The target was a DUF2442 domain-containing protein from Methylomarinovum sp. IN45: MNRIPRITAVEPCEDFRLKVIFTDGSVRLYDVRPLLELPAFRRLQDPDFFRQVRIEPGGYAVSWNDEADISEYELWRHGVPLSSREHAA

The starting binder was a nanobody: QVQLQESGGGLVQAGGSLRLSCAASGTFDSYPHMGWYRQAPGKEREFVATIYGRRTTDYADSVKGRFTISRDNAKNTVYLQMNSLKPEDTAVYYCAVLRSLLGRTADDVDYWGQGTQVTVSS

Predicted complex (target, then binder):
Amino acid sequence: MNRIPRITAVEPCEDFRLKVIFTDGSVRLYDVRPLLELPAFRRLQDPDFFRQVRIEPGGYAVSWNDEADISEYELWRHGVPLSSREHAA
Amino acid sequence: QVQLQESGGGLVQAGGSLRLSCAASGTFDSYPHMGWYRQAPGKEREFVATIYGRRTTDYADSVKGRFTISRDNAKNTVYLQMNSLKPEDTAVYYCAVLRSLLGRTADDVDYWGQGTQVTVSS
């Protein structure tokens, strides 16, 4: 397992996607839609609530409330690198 | 490579409690999805509990209310507190790192521990 960089920025985008910027400068697009059926993430179906995402201290996760967080591990492993400049290391 | 080391299994009487621990090496500065599975003799390995990210948890219906999964906030160590144990909980318990938030089956596991035996006598 490669070392996973920490989160420096998150931007909520259309269609329940998150644009995530990491400490190494890489950018990945993460699709939250598959999670919306899970109880912890069900509230994210409200677009106004989805947009309230914030970075947790230290950059180890993004979160919306005390029940719903997505770790840097998930965002890195299942985020898709942006198309024109993928995986600049 | 990730390596997982379980501890805390043993023999306990019905109604008793055990606390399992699992240390993950090779995942420092990360919050991998981690969970516990179990396998009784002659049965398939089954989901017990998962902690996704830092604090989002899920449990099999058969253990909900009796078992609690938790993790050390600063480390990749997870715990399974097992209370009100029943003979039906007898199994080898495996720590796992899961591929994604959506996995509940054994096919969704990236790394398995070696397992620790839990035996609940009546």
């Amino acid at each position: 397992m490669n070392r996973i960089p920490r989160i420096t920025a998150v931007e909520p985008c259309e269609d329940f996607r998150l644009k995530v910027i990491f400490t190494d400068g890489s950018v990945r697009l993460y699709d939250v839609r598959p999670l919306l059926e899970l109880p912890a993430f069900r509230r994210l179906q409200d677009p106004d609530f989805f947009r309230q995402v914030r970075i947790e201290p230290g950059g180890y996760a993004v979160s919306w409330n005390d029940e719903a967080d997505i770790s840097e591990y998930e965002l890195w492993r299942h985020g898709v690198p942006l198309s024109s400049r993928e995986h600049a290391a | 490579q990730v390596q997982l080391q379980e501890s805390g299994g043993g023999l306990v009487q019905a109604g008793g409690s055990l606390r399992l621990s699992c240390a993950a090496s090779g995942t420092f500065d990360s919050y991998p999805h981690m969970g516990w599975y179990r396998q009784a003799p002659g049965k398939e390995r089954e989901f017990v509990a998962t902690i996704y990210g830092r604090r989002t948890t899920d449990y099999a219906d058969s253990v909900k209310g009796r078992f609690t999964i938790s993790r050390d906030n600063a480390k990749n160590t997870v715990y399974l507190q097992m209370n009100s144990l029943k003979p039906e909980d007898t199994a080898v318990y495996y720590c796992a790192v899961l591929r994604s938030l959506l996995g509940r089956t054994a096919d969704d596991v990236d790394y398995w521990g070696q397992g620790t035996q839990v035996t609940v006598s009546s």

The site combined a hydrophobic patch (target P34, L35, F41, I70), an acidic region (E56, D66, E67, D69) and a helix bearing Y73, E74 and H78. Numbering is sequential along each chain. All structures and binding outcomes here were computed, not measured.

## Trial 1

The predicted verdict on D29Y+Y31T+H33T was reduced binding. In the starting CDR1, D29 formed a salt bridge with target R3, Y31 lay against target Y60, and H33 hydrogen-bonded to target E74. The variant could not be placed reliably, so which loss mattered remained unclear.

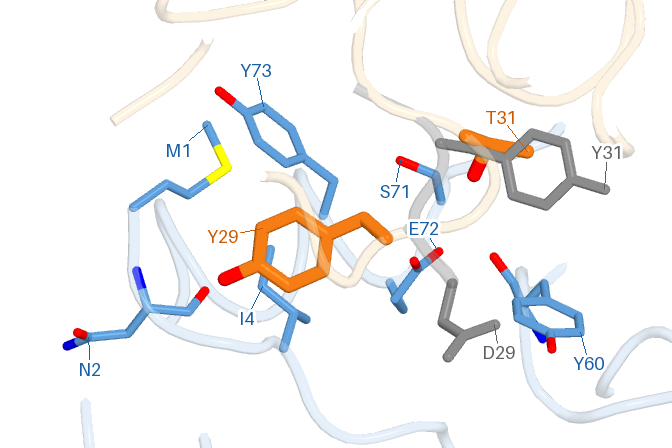
D29Y and Y31T overlaid on the earlier pose near target Y60 and S71, with old side chains gray, new ones orange and target residues blue. Dashes in these pictures mark polar contacts in a single prediction; the text goes by what most predictions agree on, which may be fewer bonds.

## Trial 2

Under R99Q+L101P+D110E, predicted affinity moved downward. In CDR3, L101 had rested on target L35 and E74, and D110 had paired with target R77. No dependable pose emerged; proline may have distorted the loop, but it was not tested alone.

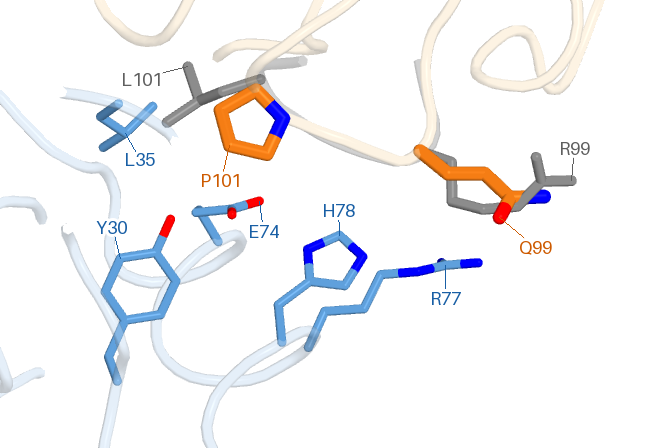
L101P and R99Q near target L35, E74 and R77.

## Trial 3

By the model's reckoning, D58E+R99G+L101I bound more strongly than the start, and it became the running best. Binder I101 kept leucine's contacts and added target F41, I70 and a backbone hydrogen bond to E74, suggesting a better hydrophobic fit. Binder G99 removed a positive charge beside target R77, plausibly easing repulsion, while keeping the backbone bond to H78. Binder E58 only grazed target L38 and P39.

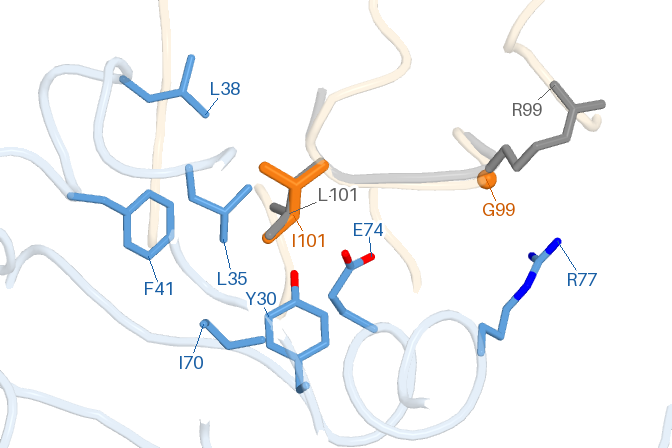
L101I and R99G near target L35, F41, I70 and R77.

## Trial 4

The computed verdict on G53Y+R55K+L102V was essentially unchanged binding, so the running best stood. In CDR2, Y53 gained packing against target E56, Y60, A61 and D69, while K55 kept the E56 salt bridge but lost a hydrogen bond to the D66 backbone. Binder V102 preserved leucine's contacts. Binder H33 lost its hold on target Y73 and E74, so gains and losses may have cancelled.

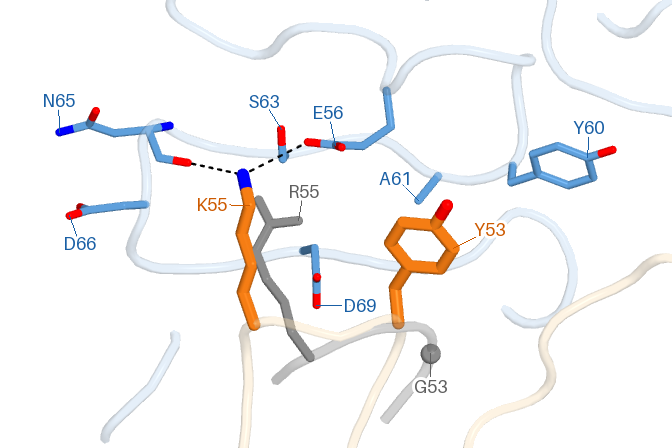
R55K and G53Y near target E56, Y60, D66 and D69.

## Trial 5

Under F28S+Y31K+I101L, modelled affinity fell. Returning binder position 101 to leucine gave up target I70, consistent with isoleucine fitting better. However, CDR1 also changed: K31 still met target Y60 but lost the backbone bond to S71, and S28 lay against target R3 instead of M1.

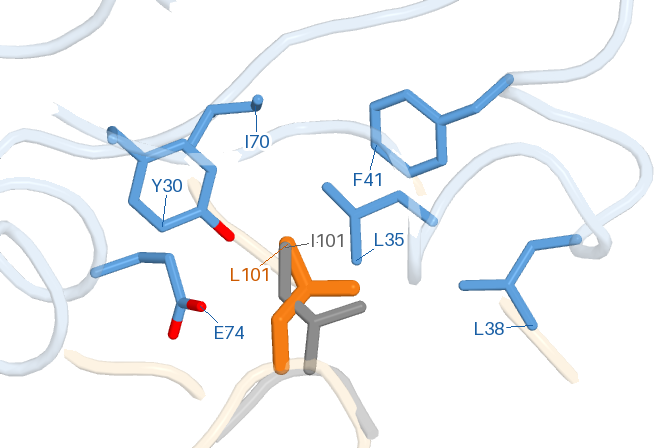
I101L near target L35, F41 and I70.

## Trial 6

The model rated T27R+D29N+D110Y a weaker binder than the running best. Binder R27 brought a positive charge near target R3, against which binder N29 now packed. Binder Y110 replaced the salt bridge to target R77 with a hydrogen bond and packing. A more positive binder probably suited these arginines less well.

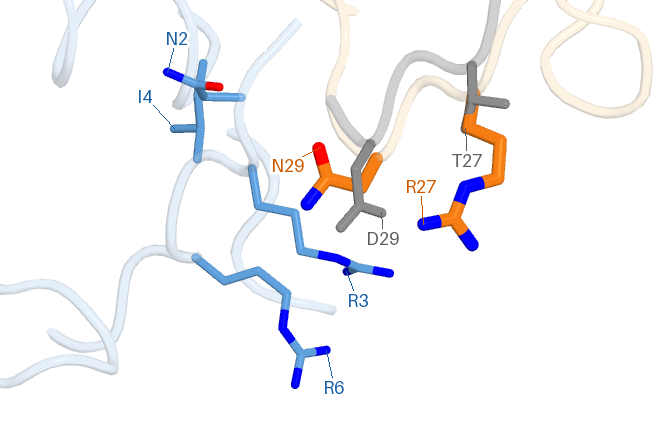
D29N and T27R near target R3 and R6.

## Trial 7

The predicted verdict on T56I+E58D+G99R was greatly reduced binding. Binder T56 had touched target F41 and hydrogen-bonded to D69 and the E67 backbone. Isoleucine lacks its hydroxyl, and binder R99 restored a charge previously close to target R77. Either could have hurt, though no trustworthy pose was available to check.

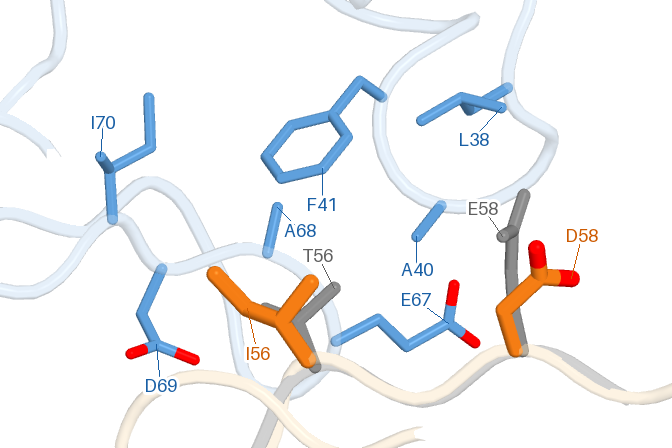
T56I and E58D overlaid on the earlier pose near target F41, E67 and D69.

## Trial 8

Under Y52K, predicted affinity moved upward, and the mutation was carried forward. Both side chains at this CDR2 position merely brushed target D69, and binder T56 lost backbone hydrogen bonds with that residue, so the contacts did not explain the gain. Longer-range attraction between lysine and the acidic region was one possibility.

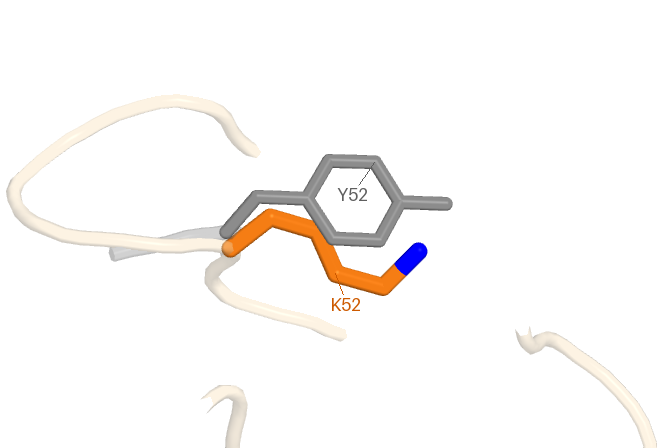
Y52K, with no target residue close enough to draw.

## Trial 9

By the model's reckoning, V97L+I101L+L102F bound far more weakly than the running best. Binder F102 left target P34 and L35 for L38, suggesting that the ring fitted poorly where leucine had sat. Binder L97 remained marginal to the interface. Binder L101 kept its contacts and even added target I70, so that contact alone could not explain a preference for isoleucine.

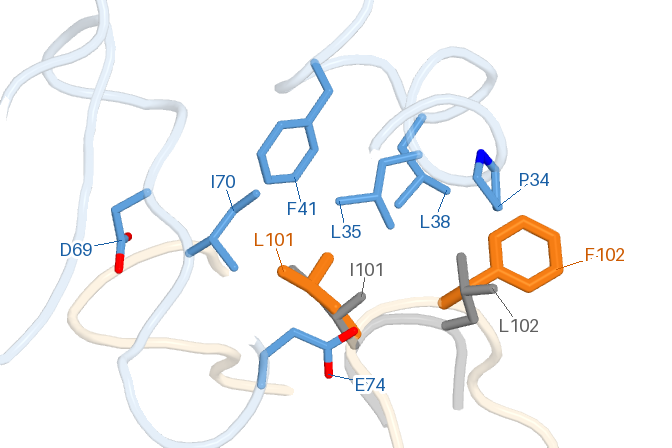
I101L and L102F near target P34, L35 and L38.

## Trial 10

The computed verdict on D29S+L102F+D110H was sharply reduced binding, with no reliable pose. The mutations removed the binder aspartates that paired with target R3 and R77 and again put phenylalanine at 102. Lost charge pairing and excess bulk were both plausible causes.

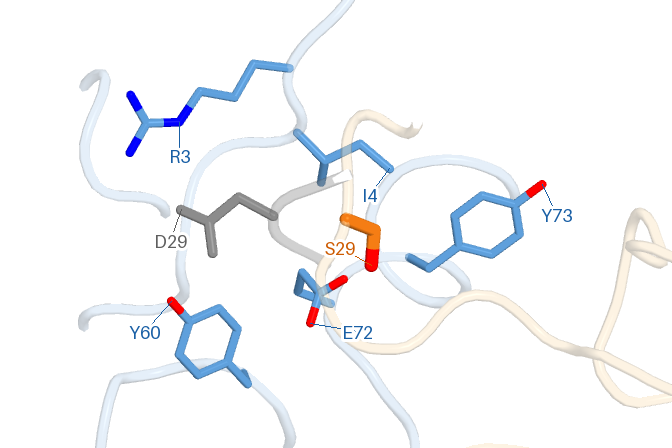
D29S overlaid on the earlier pose near target R3.

## Trial 11

Under P32L+I101M+D110E, expected affinity dropped. Each new residue kept its predecessor's target partners: Y73 for L32; L35, F41 and E74 for M101; and R77 for E110. Elsewhere, binder Y31 lost a backbone bond to target E72, and binder R55 lost packing on target D69. The contacts singled out no mutation.

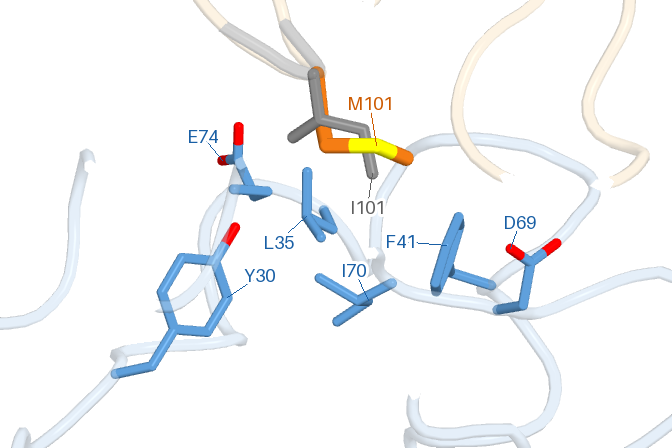
I101M near target L35, F41 and E74.

## Trial 12

The model rated P32Q+H33P+T105S a far stronger binder, making it the running best. Binder Q32 added a hydrogen bond to target Y73, while binder P33 kept packing on that ring but gave up histidine's bond to E74. Binder S105 made no lasting contact.

Binder G99 gained a backbone bond to target Y73, and binder T56 recovered its backbone bonds with target D69, although the salt bridge from binder D110 to target R77 disappeared. Closer engagement of Y73 may have outweighed the losses, but no mutation was isolated.

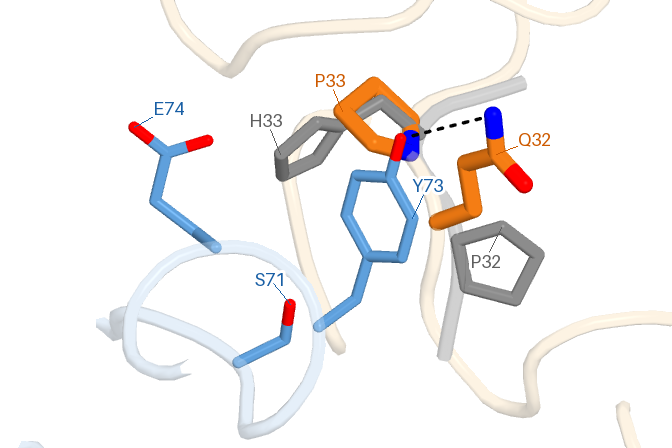
H33P and P32Q near target S71, Y73 and E74.

## Trial 13

The predicted verdict on G53H was greatly reduced binding. Binder G53 had sat just within reach of target D69 and S71, and the variant had no convincing pose. Crowding was possible, but tyrosine had been tolerated amid different neighbours in trial 4, so size alone was an insufficient explanation.

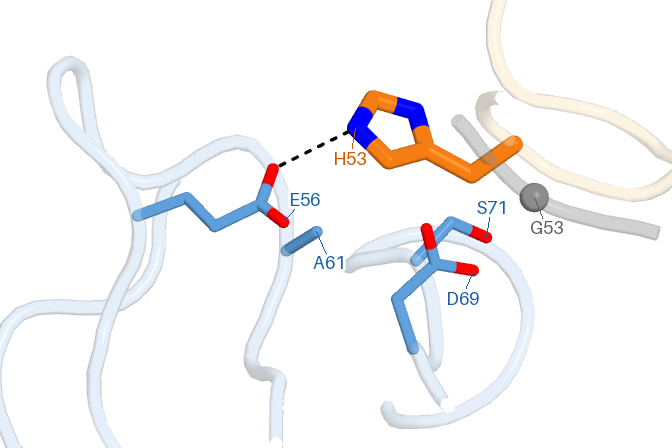
G53H near target E56, A61, D69 and S71.

## Trial 14

Under G53N+R54S+S100N, modelled affinity fell steeply and the pose became uncertain. Binder R54 had formed a salt bridge with target E56 and leaned on A61, while binder S100 had met target H78. Removing the arginine probably hurt, though position 53 had also proved sensitive.

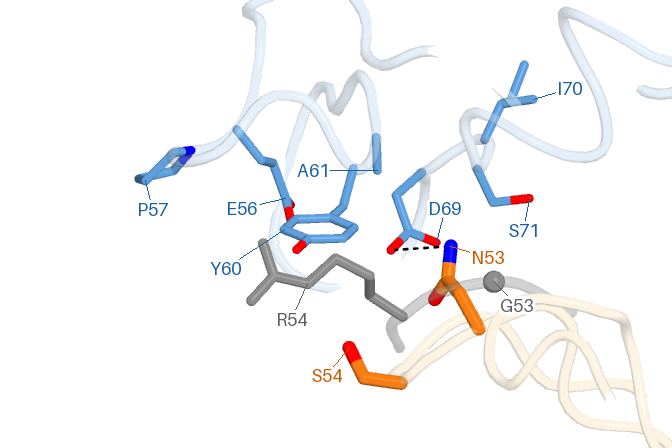
R54S and G53N near target E56, A61 and D69.

## Trial 15

By the model's reckoning, P33E bound far more weakly than the running best. Binder E33 lost proline's packing on target Y73, and binder G99 lost its bond to that tyrosine; new packing from binder S30 did not compensate. Proline and histidine had both offered Y73 a ring, whereas glutamate may have packed poorly and been repelled by target E74.

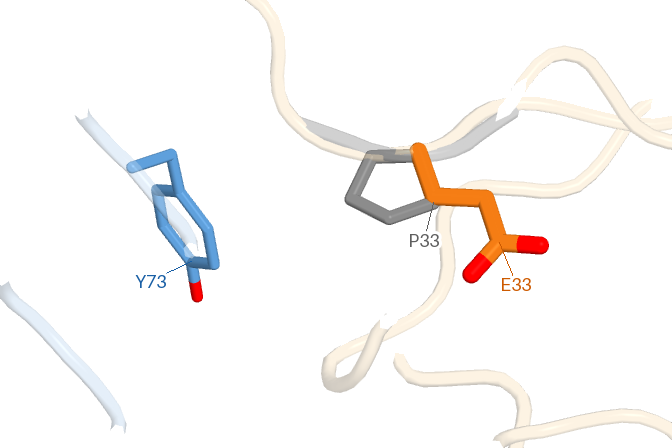
P33E beside target Y73.

## Trial 16

The computed verdict on P33L+G99R+L102T was much reduced binding. Binder L33 scarcely reached target Y73, binder R99 lost the backbone bonds to target Y73 and H78, and the more polar binder T102 lost target L35. Binder S100 and I101 also shed contacts, suggesting that this stretch of CDR3 had loosened.

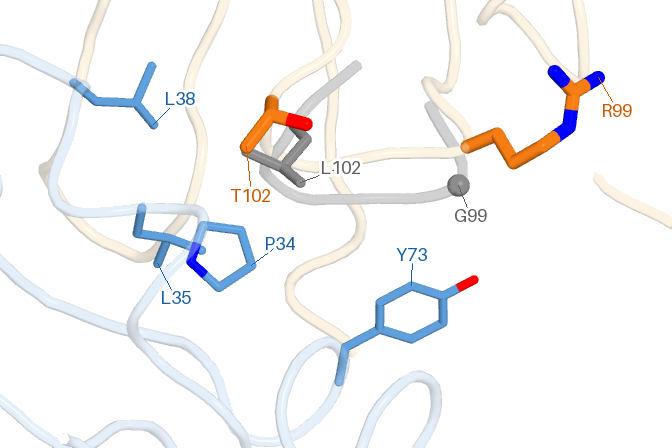
L102T and G99R near target P34, L35 and Y73.

## The overall best

The trial 12 design, carrying P32Q+H33P+Y52K+D58E+R99G+L101I+T105S, was predicted to bind far better than the start, with a confidently modelled interface.

Its sequence was: QVQLQESGGGLVQAGGSLRLSCAASGTFDSYQPMGWYRQAPGKEREFVATIKGRRTTEYADSVKGRFTISRDNAKNTVYLQMNSLKPEDTAVYYCAVLGSILGRSADDVDYWGQGTQVTVSS

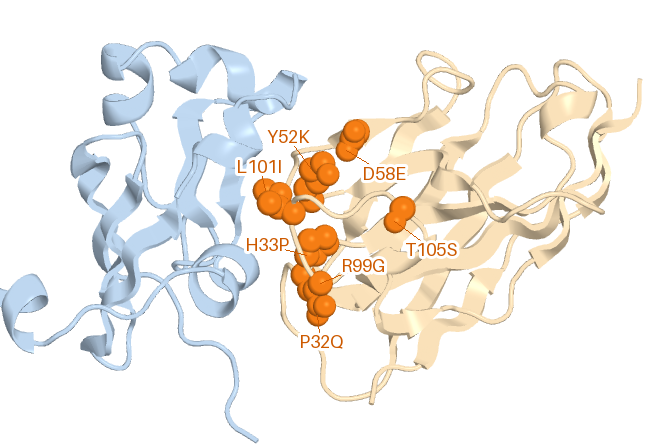
The final complex, with the target pale blue, the binder pale orange and side chains that differ from the start as orange spheres.

The predictions favored a binder that surrounded target Y73, with a hydrogen-bonding glutamine at 32, proline at 33 and glycine at 99, while aromatic Y31 covered target Y60. Facing the acidic region, they favored a positive CDR2, with R54 and R55 pairing with target E56, K52 nearby and T56 supplying a hydroxyl. On the hydrophobic patch, they favored aliphatic binder residues, I101 and L102.

The clearest binder substitutions to avoid were glutamate at 33 and histidine at 53, each tested alone. Evidence from combined mutations also argued against arginine at 99, an aromatic or polar residue at 102, replacing I101, and making the binder more positive near target R3 and R77.